# Designing a minibinder against a Fusobacterium DUF2786 protein

The starting design is an 88-residue helical minibinder that rests its third and fourth helices against its target, a DUF2786 domain-containing protein from Fusobacterium. Its second helix and the loop that follows lie along an extended target loop.

Target sequence: MLDKLRKLRALSQDMTTTEAERELAYKRYQEIKKKYAVDDSELEKKEERFHIRVQNIFEKDLLRYILWSFDLTSYTEKYCSKLKVIFYTKKSVYEAIQDDFKFHSRKTNAILDGVLTKYLHTQIKEPELVASPETINNLDPDMLKAYWNNSWMNNENYSKKFKIED

Starting binder: SPKKALEKMKNAPKKRKATPEEQKAIVAYSRELYKKDEKKYNKKLKSGKPEKLSNKYLLYIFAKVVSEVKVELTDDEKTDMFYEALKQ

Co-folded model of the target and the binder:
């Protein structure tokens, strides 16, 4: 019950929804709160508003799944970037979510880089003509593994587009 | 020579694990091809200042060389060989 009231209050304040949806959520919040005589002090204990800023829609989906694994839902704000992900929880849970997000975002970004790079190398076949910085940067091992694991792309039919005749 | 060793690996009739010597030959030949293409790229530059090709271009060359040979390599072996190619 308390969790339902907290979710309804958060939905009533979520600027990514329509005004009508917010108003309905607030009306339902008031109805349940009155029906069960819930004290405001019971609603206010120990949850805080946090956010994590993600780089793209892929990281946004990753973070949503991480939050779901902690039984949390996320929100965005109407006049802020849709890449600012908002949720309500205890500080200790927020810190765990940050650790999970840091680990998984590095790994999934590397995997996606490897898959994309393999696709480009097999379908476009253009050498990368942009000069590399003098600093030598090793490619992530998770990226390389994803690159090797997609060898099926070597045989894609699309790679046989028009050939220049000799 | 790395090229000669690679031709033997291309024409192998059976799949078997690559020897350490064959792994070294693949690395060396990949570096030769990379440097050759780097020189071609730099000849096209009107600036006259030599530039290095990217690590992903070396990955492209290395992966192409590996795809042409019939010896077997694990993903861990490919990763270690690629890092060795980067060092040179």

Below, residues numbered up to 88 belong to the binder and those above 100 to the target. Binder helices 3 and 4 cover a hydrophobic patch formed by L139, M143, L144, Y147 and W148, while the target loop presents L129, V130 and A131. All structures and binding effects here are computed and would need experimental confirmation.

Each round mutates the baseline, the best design so far, which stays in place unless a variant improves on it.

## The target loop and its neighbors

Round 1 introduces Y41M/N55F/Y57F. Y41 in helix 2 touches L129. In helix 3, N55 hydrogen-bonds to the N137 backbone and touches L139, while Y57 rests on P127. Carrying these mutations, the binder is predicted to bind less well than the baseline. M41 and F57 reach more of the loop, but F55 cannot make the hydrogen bond, and Y83 loses its own to the L139 backbone. The polar losses may outweigh the added packing.

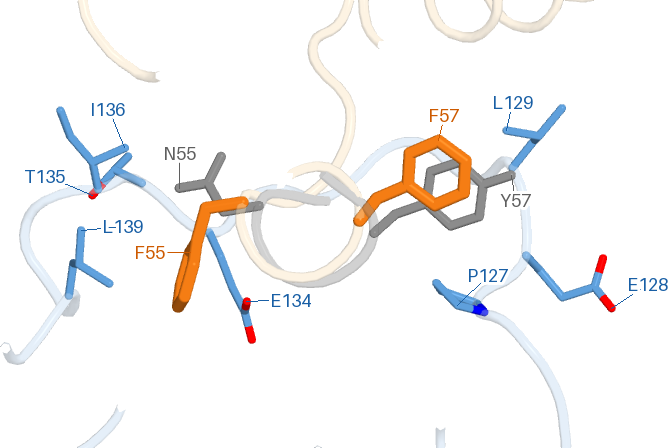
N55F and Y57F near target P127, L129 and L139, with old side chains gray, new ones orange and target residues blue. In every panel, a dashed line is a polar contact in that particular model; the text goes by what most predictions agree on, which may be fewer bonds.

Round 2 tests E51D/S54V/D75E. In the binder's loop, E51 touches A131 and S54 only grazes the target; D75 in helix 4 lies against W148. The computation predicts weaker binding. D51 shifts to V130, V54 remains peripheral, and E75 adds a hydrogen bond to N149. These contacts do not explain the decline.

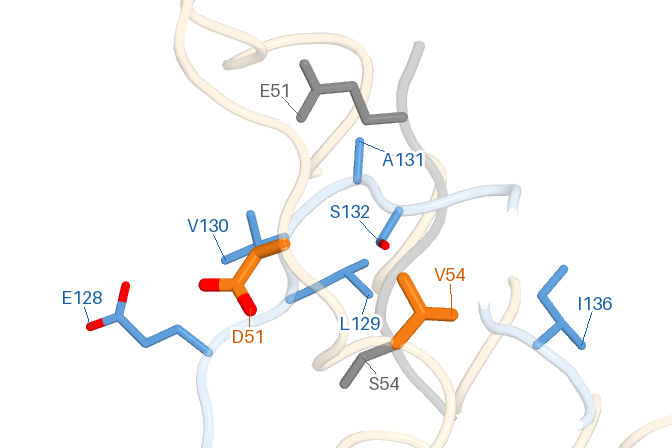
S54V and E51D beside target L129, V130, A131 and S132.

## The hydrophobic patch and its rim

Round 3 makes K56T/L59E/K78I. K56 forms a salt bridge with D113 and a hydrogen bond with T117, L59 sits amid the hydrophobic patch, and K78 lies against W148. The mutations likely make a far looser binder, and the modelled complex has no reliable arrangement. Burying a carboxylate at 59 should be costly, and threonine cannot replace the salt bridge, though the effects are not separable.

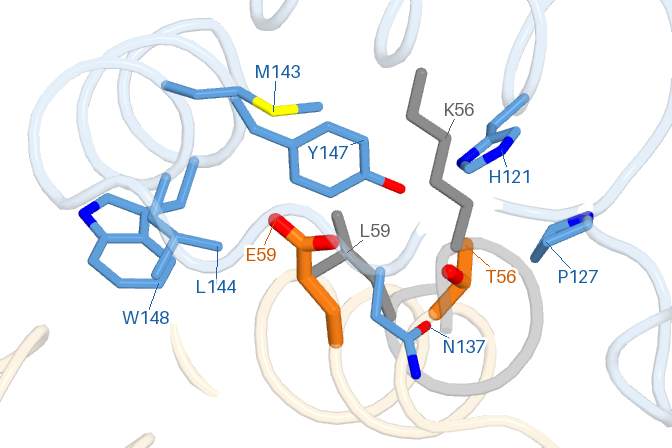
L59E and K56T with target H121, M143, L144, Y147 and W148.

Round 4 brings Y60E/F82H/L86M. Y60 in helix 3 touches H121; in helix 4, F82 covers L139 and L144, and L86 meets N138. The prediction is that binding falls sharply, with the binder's placement uncertain. Exchanging two large aromatic rings for smaller, more polar groups plausibly removes important packing.

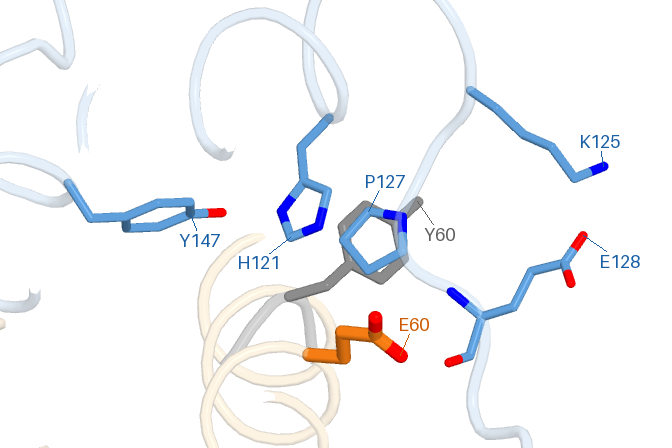
Y60E near target H121, P127 and Y147.

Round 5 tries K52R/F62L/Y83F. K52 makes a backbone hydrogen bond with S132, F62 leans on W148, and Y83 touches N138 and L144 while bonding to the L139 backbone. In the model, the combination appears to impair binding. L62 still reaches W148, but both hydrogen bonds disappear, along with Y41's and E51's loop contacts. The missing tyrosine hydroxyl at 83 may be part of the cost.

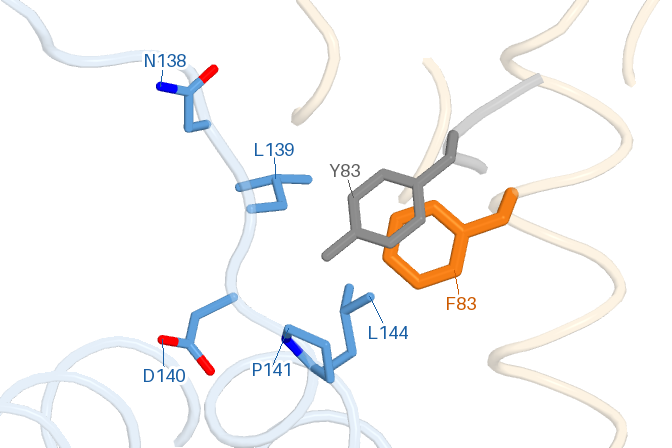
Y83F beside target N138, L139, P141 and L144.

## The flanks of the interface

Round 6 introduces Y41L/E51Q/F82Y, at residues that touch L129, A131 and the L139/L144 pair, respectively. With these changes, the binder is predicted to bind better, and it becomes the baseline. L41 spans L129, V130 and A131, Q51 and Y82 keep their predecessors' contacts, and Y60 gains a hydrogen bond to E126. Leucine suits this nonpolar stretch, and glutamine removes a negative charge near an acidic loop. Either could help, as could Y82.

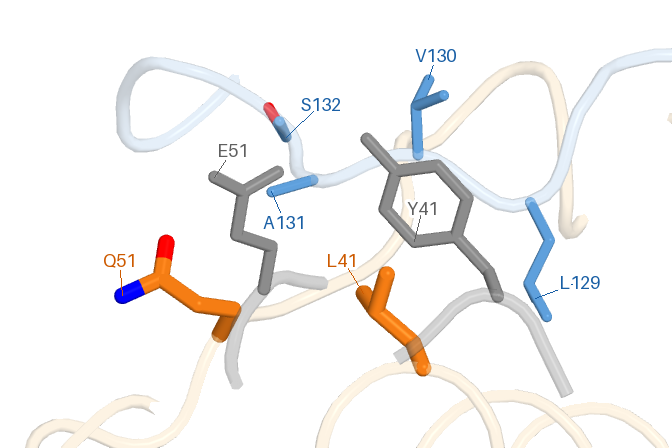
Y41L and E51Q against target L129, V130, A131 and S132.

Round 7 tests Y34F/A63W/L86A. Y34 in helix 2 has no lasting target contact, A63 in helix 3 touches only Y147, and L86 meets N138. The calculation predicts stronger binding, so these mutations are also carried forward. W63 reaches K118, T122, Y147, W148 and N154, whereas F34 stays out of contact and A86 only brushes N138. The large indole filling space left open by alanine is the likeliest explanation, although it is not tested alone.

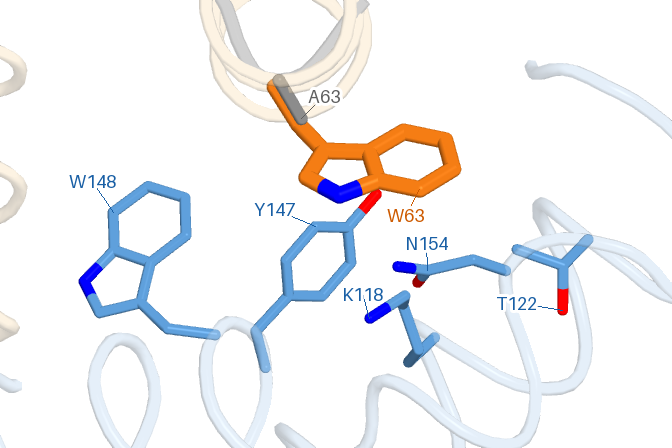
A63W among target K118, T122, Y147, W148 and N154.

## Helix 3 and the supporting helices

Round 8 makes L41Y/N55V/L59I. L41 covers the loop, N55 now bonds to E134 as well as the N137 backbone, and L59 occupies the patch. The result is likely a looser binder than the baseline, by prediction. Y41 and I59 keep the same partners, but V55 gives up both hydrogen bonds. As in round 1, a nonpolar residue at 55 may leave polar groups unsatisfied.

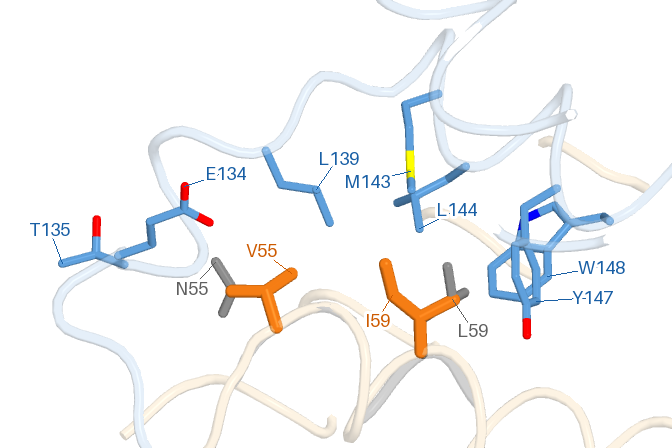
L59I and N55V with target E134, L139, L144, Y147 and W148.

Round 9 brings L53I/L59G/F62G. The loop residue L53 skims L129 and S132, while L59 and F62 both press on W148. Predicted binding is sharply down, and no dependable complex emerges. Two glycines would strip side chains from the central patch and could also destabilize helix 3.

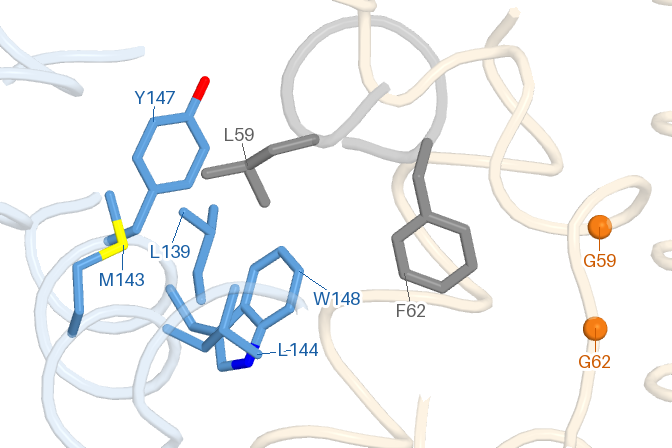
L59G and F62G, overlaid on the baseline's pose, near target L139, L144, Y147 and W148.

Round 10 tries L41D/L45A/T79S. L41 spans L129 through A131, L45 in the same helix grazes A131, and T79 hydrogen-bonds to W148. These mutations appear to impair computed binding. S79 preserves the hydrogen bond, but D41 retains only L129, A45 falls out of contact, and K40 leaves L129. Reduced nonpolar coverage of the loop is a reasonable explanation.

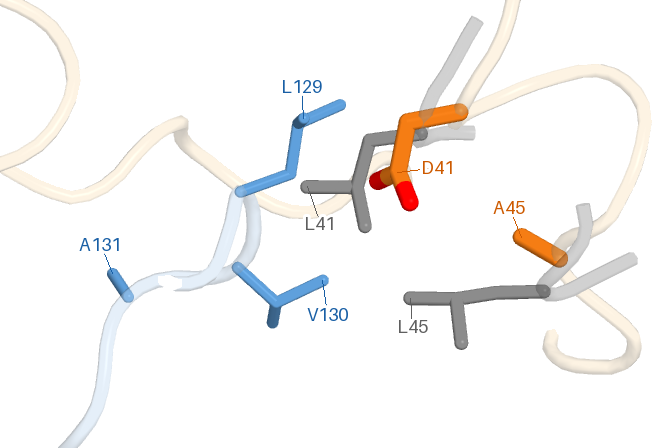
L41D and L45A facing target L129, V130 and A131.

Round 11 introduces F62D/W63E/Y82V. All three original rings touch W148; W63 also extends to K118 and T122, and Y82 now packs on L144 and bonds to N138. So altered, the binder is predicted to be severely impaired, and its position cannot be modelled with confidence. The aromatic surround of W148 gives way to two acids and a small valine, which probably cover it poorly.

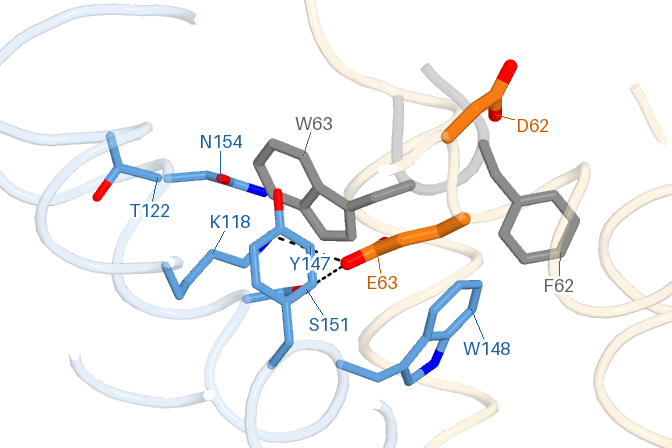
W63E and F62D near target K118, T122, Y147 and W148.

## The binder's loop and the polar contacts

Round 12 tests D37E/Q51F/L53A. D37 in helix 2 and L53 have only glancing contact with L129, and Q51 touches A131. The calculation predicts essentially unchanged binding, so the baseline stays. F51 still meets A131, and E37 and A53 remain marginal. S54 gains a backbone hydrogen bond with V130 while K40 loses L129. These edge positions seem tolerant, unless opposing effects cancel.

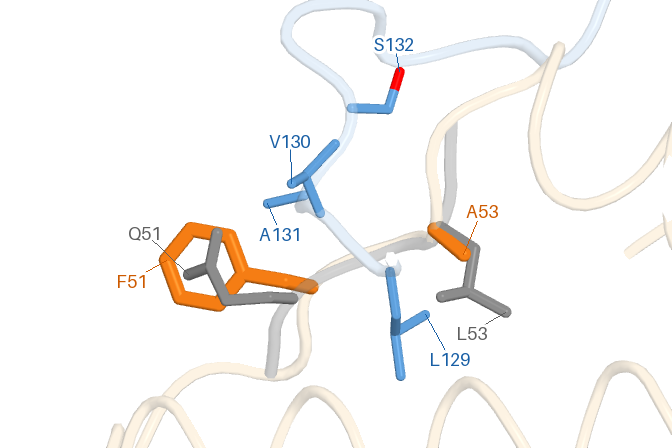
L53A and Q51F beside target L129, V130, A131 and S132.

Round 13 makes K40D/K56L/Y60K. K40 lies on L129, K56 engages D113 and T117, and Y60 packs on H121, E126 and P127 while bonding to E126. The modelled variant is likely a much looser binder. L56 retains only L139, K60 keeps the packing but not the hydrogen bond, and D40 hardly reaches L129. A new salt bridge from K64 to E126 seemingly cannot offset these losses.

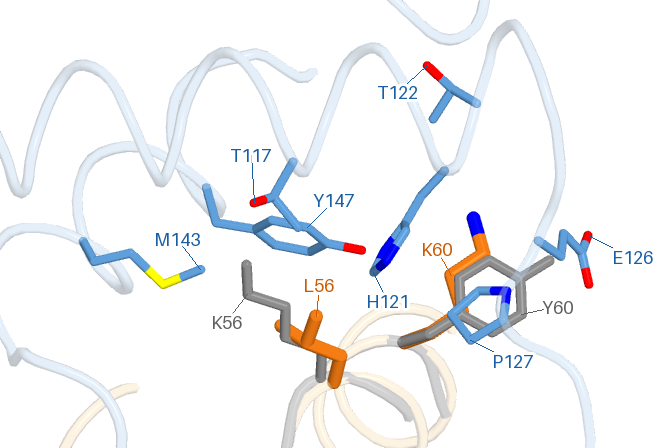
Y60K and K56L with target T117, H121, E126 and P127.

## Packing around W148 and L129

Round 14 brings L41K/F62K/W63F. L41 covers the target loop, F62 leans on W148, and W63 lies between K118, T122, Y147 and W148. Here the prediction is a steep drop in binding, with no settled binding mode. Lysines at two nonpolar contacts could be responsible, so this says little about whether phenylalanine would suffice at 63.

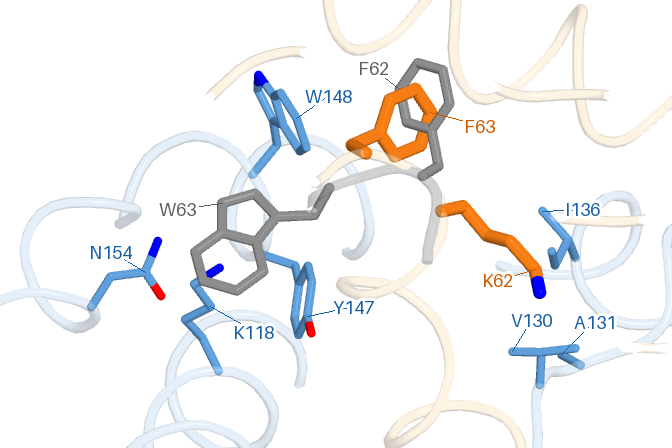
W63F and F62K with target K118, Y147, W148 and N154.

Round 15 tries L59Y/Y60T/T79F. L59 sits in the patch, Y60 bonds to E126, and T79 bonds to W148. The set appears to impair predicted binding greatly. Y59 loses L139 but adds a backbone hydrogen bond to W148, T60 bonds to H121 and Y147 instead of E126, and F79 trades its hydrogen bond for packing. K56 also loses its bond to T117, and W63 leaves T122. The bulkier residues at 59 and 79 may distort the fit.

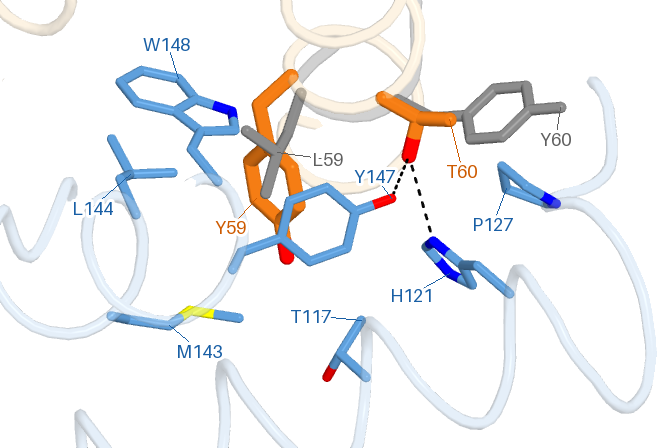
L59Y and Y60T among target H121, P127, L144, Y147 and W148.

Round 16 introduces L41E/K78Q/Q88E. L41 packs along L129 through A131, K78 touches W148, and the terminal Q88 has no stable contact. Carrying these mutations, the binder is expected to bind far less well. Q78 keeps W148 and E88 remains free, but E41 scarcely meets the loop, and the contacts of Q51 and K52 slip by one residue. As with D41, a charged group seems ill suited to this nonpolar surface.

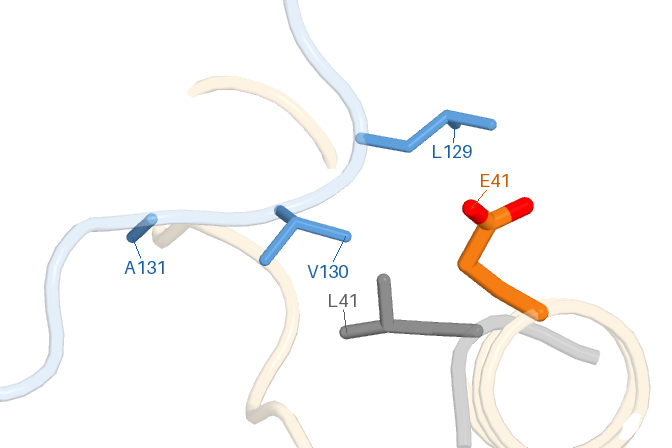
L41E facing target L129, V130 and A131.

Round 17 tests L59I/Y60L/D75E. L59's contacts include W148, Y60 bonds to E126, and D75 now bonds to N149 besides touching W148. The computation predicts weaker binding. I59 and E75 both lose W148, E75 merely packs on K145 and N149, and L60 cannot bond to E126, although K64 pairs with it. Thinner coverage of W148 and the lost hydrogen bonds may both contribute.

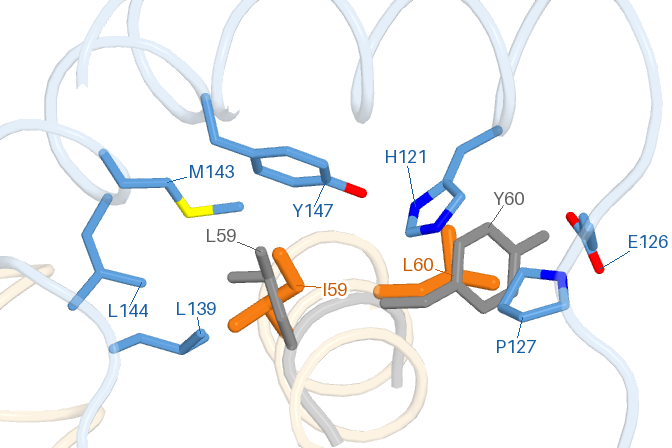
L59I and Y60L with target H121, E126, L139, L144 and Y147.

Round 18 makes D37Y/Y57D/K78M. D37 grazes L129, Y57 now lies across P127, E128 and L129, and K78 touches W148. The prediction is a far looser binder. Y37 packs on L129 and M78 keeps W148. D57 gains a bond to the V130 backbone but abandons P127 and E128, and Y60 loses its bond to E126. Replacing a ring with an acid near two target glutamates plausibly unsettles the loop.

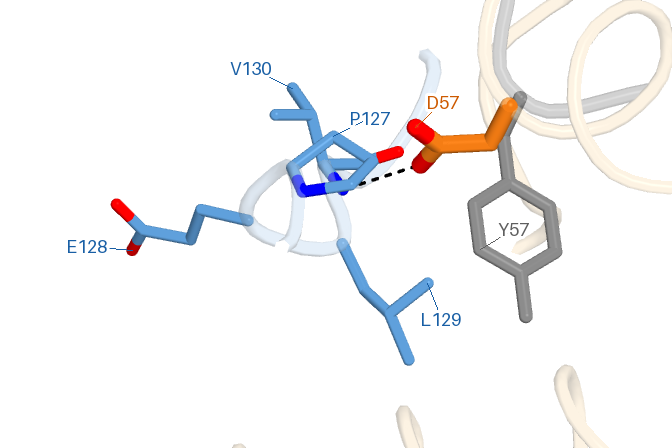
Y57D beside target P127, E128, L129 and V130.

## What the target asks of a binder

The best design is the round 7 baseline, carrying Y34F/Y41L/E51Q/A63W/F82Y/L86A. It is predicted to bind far better than the start, with a confidently modelled interface.

Final binder: SPKKALEKMKNAPKKRKATPEEQKAIVAYSRELFKKDEKKLNKKLKSGKPQKLSNKYLLYIFWKVVSEVKVELTDDEKTDMYYEAAKQ

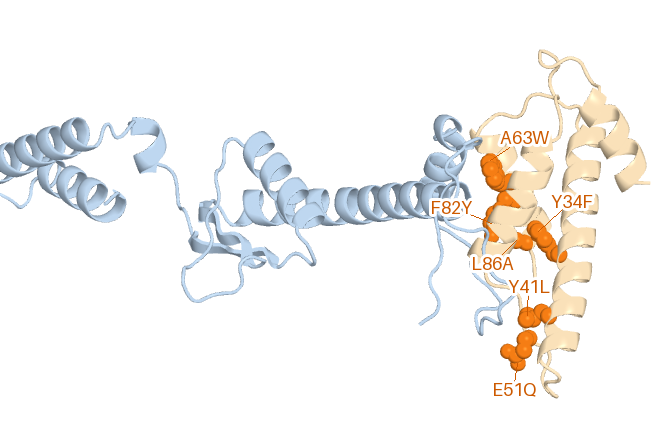
The whole final complex, with the target pale blue, the binder pale orange and side chains that differ from the start as orange spheres.

Because mutations always come in groups, the preferences at single positions are inferences. The predictions favor a hydrophobic center: leucine at 59 on the target's L139 to W148 patch, aromatic rings at 62 and 82, and tryptophan at 63 reaching toward K118 and T122. Along the target loop, they favor leucine at 41 and a ring at 57.

Around this packing, they favor side chains with specific polar partners: N55 with E134 and the N137 backbone, K56 with D113 and T117, Y60 with E126, D75 with N149, T79 with W148, and Y83 with the L139 backbone. Positions 37, 51 and 53 appear more forgiving.

The predictions argue against charged residues at 41, 57, 59, 62 and 63, glycines in helix 3, extra bulk at 59 and 79, and giving up the rim's hydrogen bonds in exchange for more hydrophobic contact.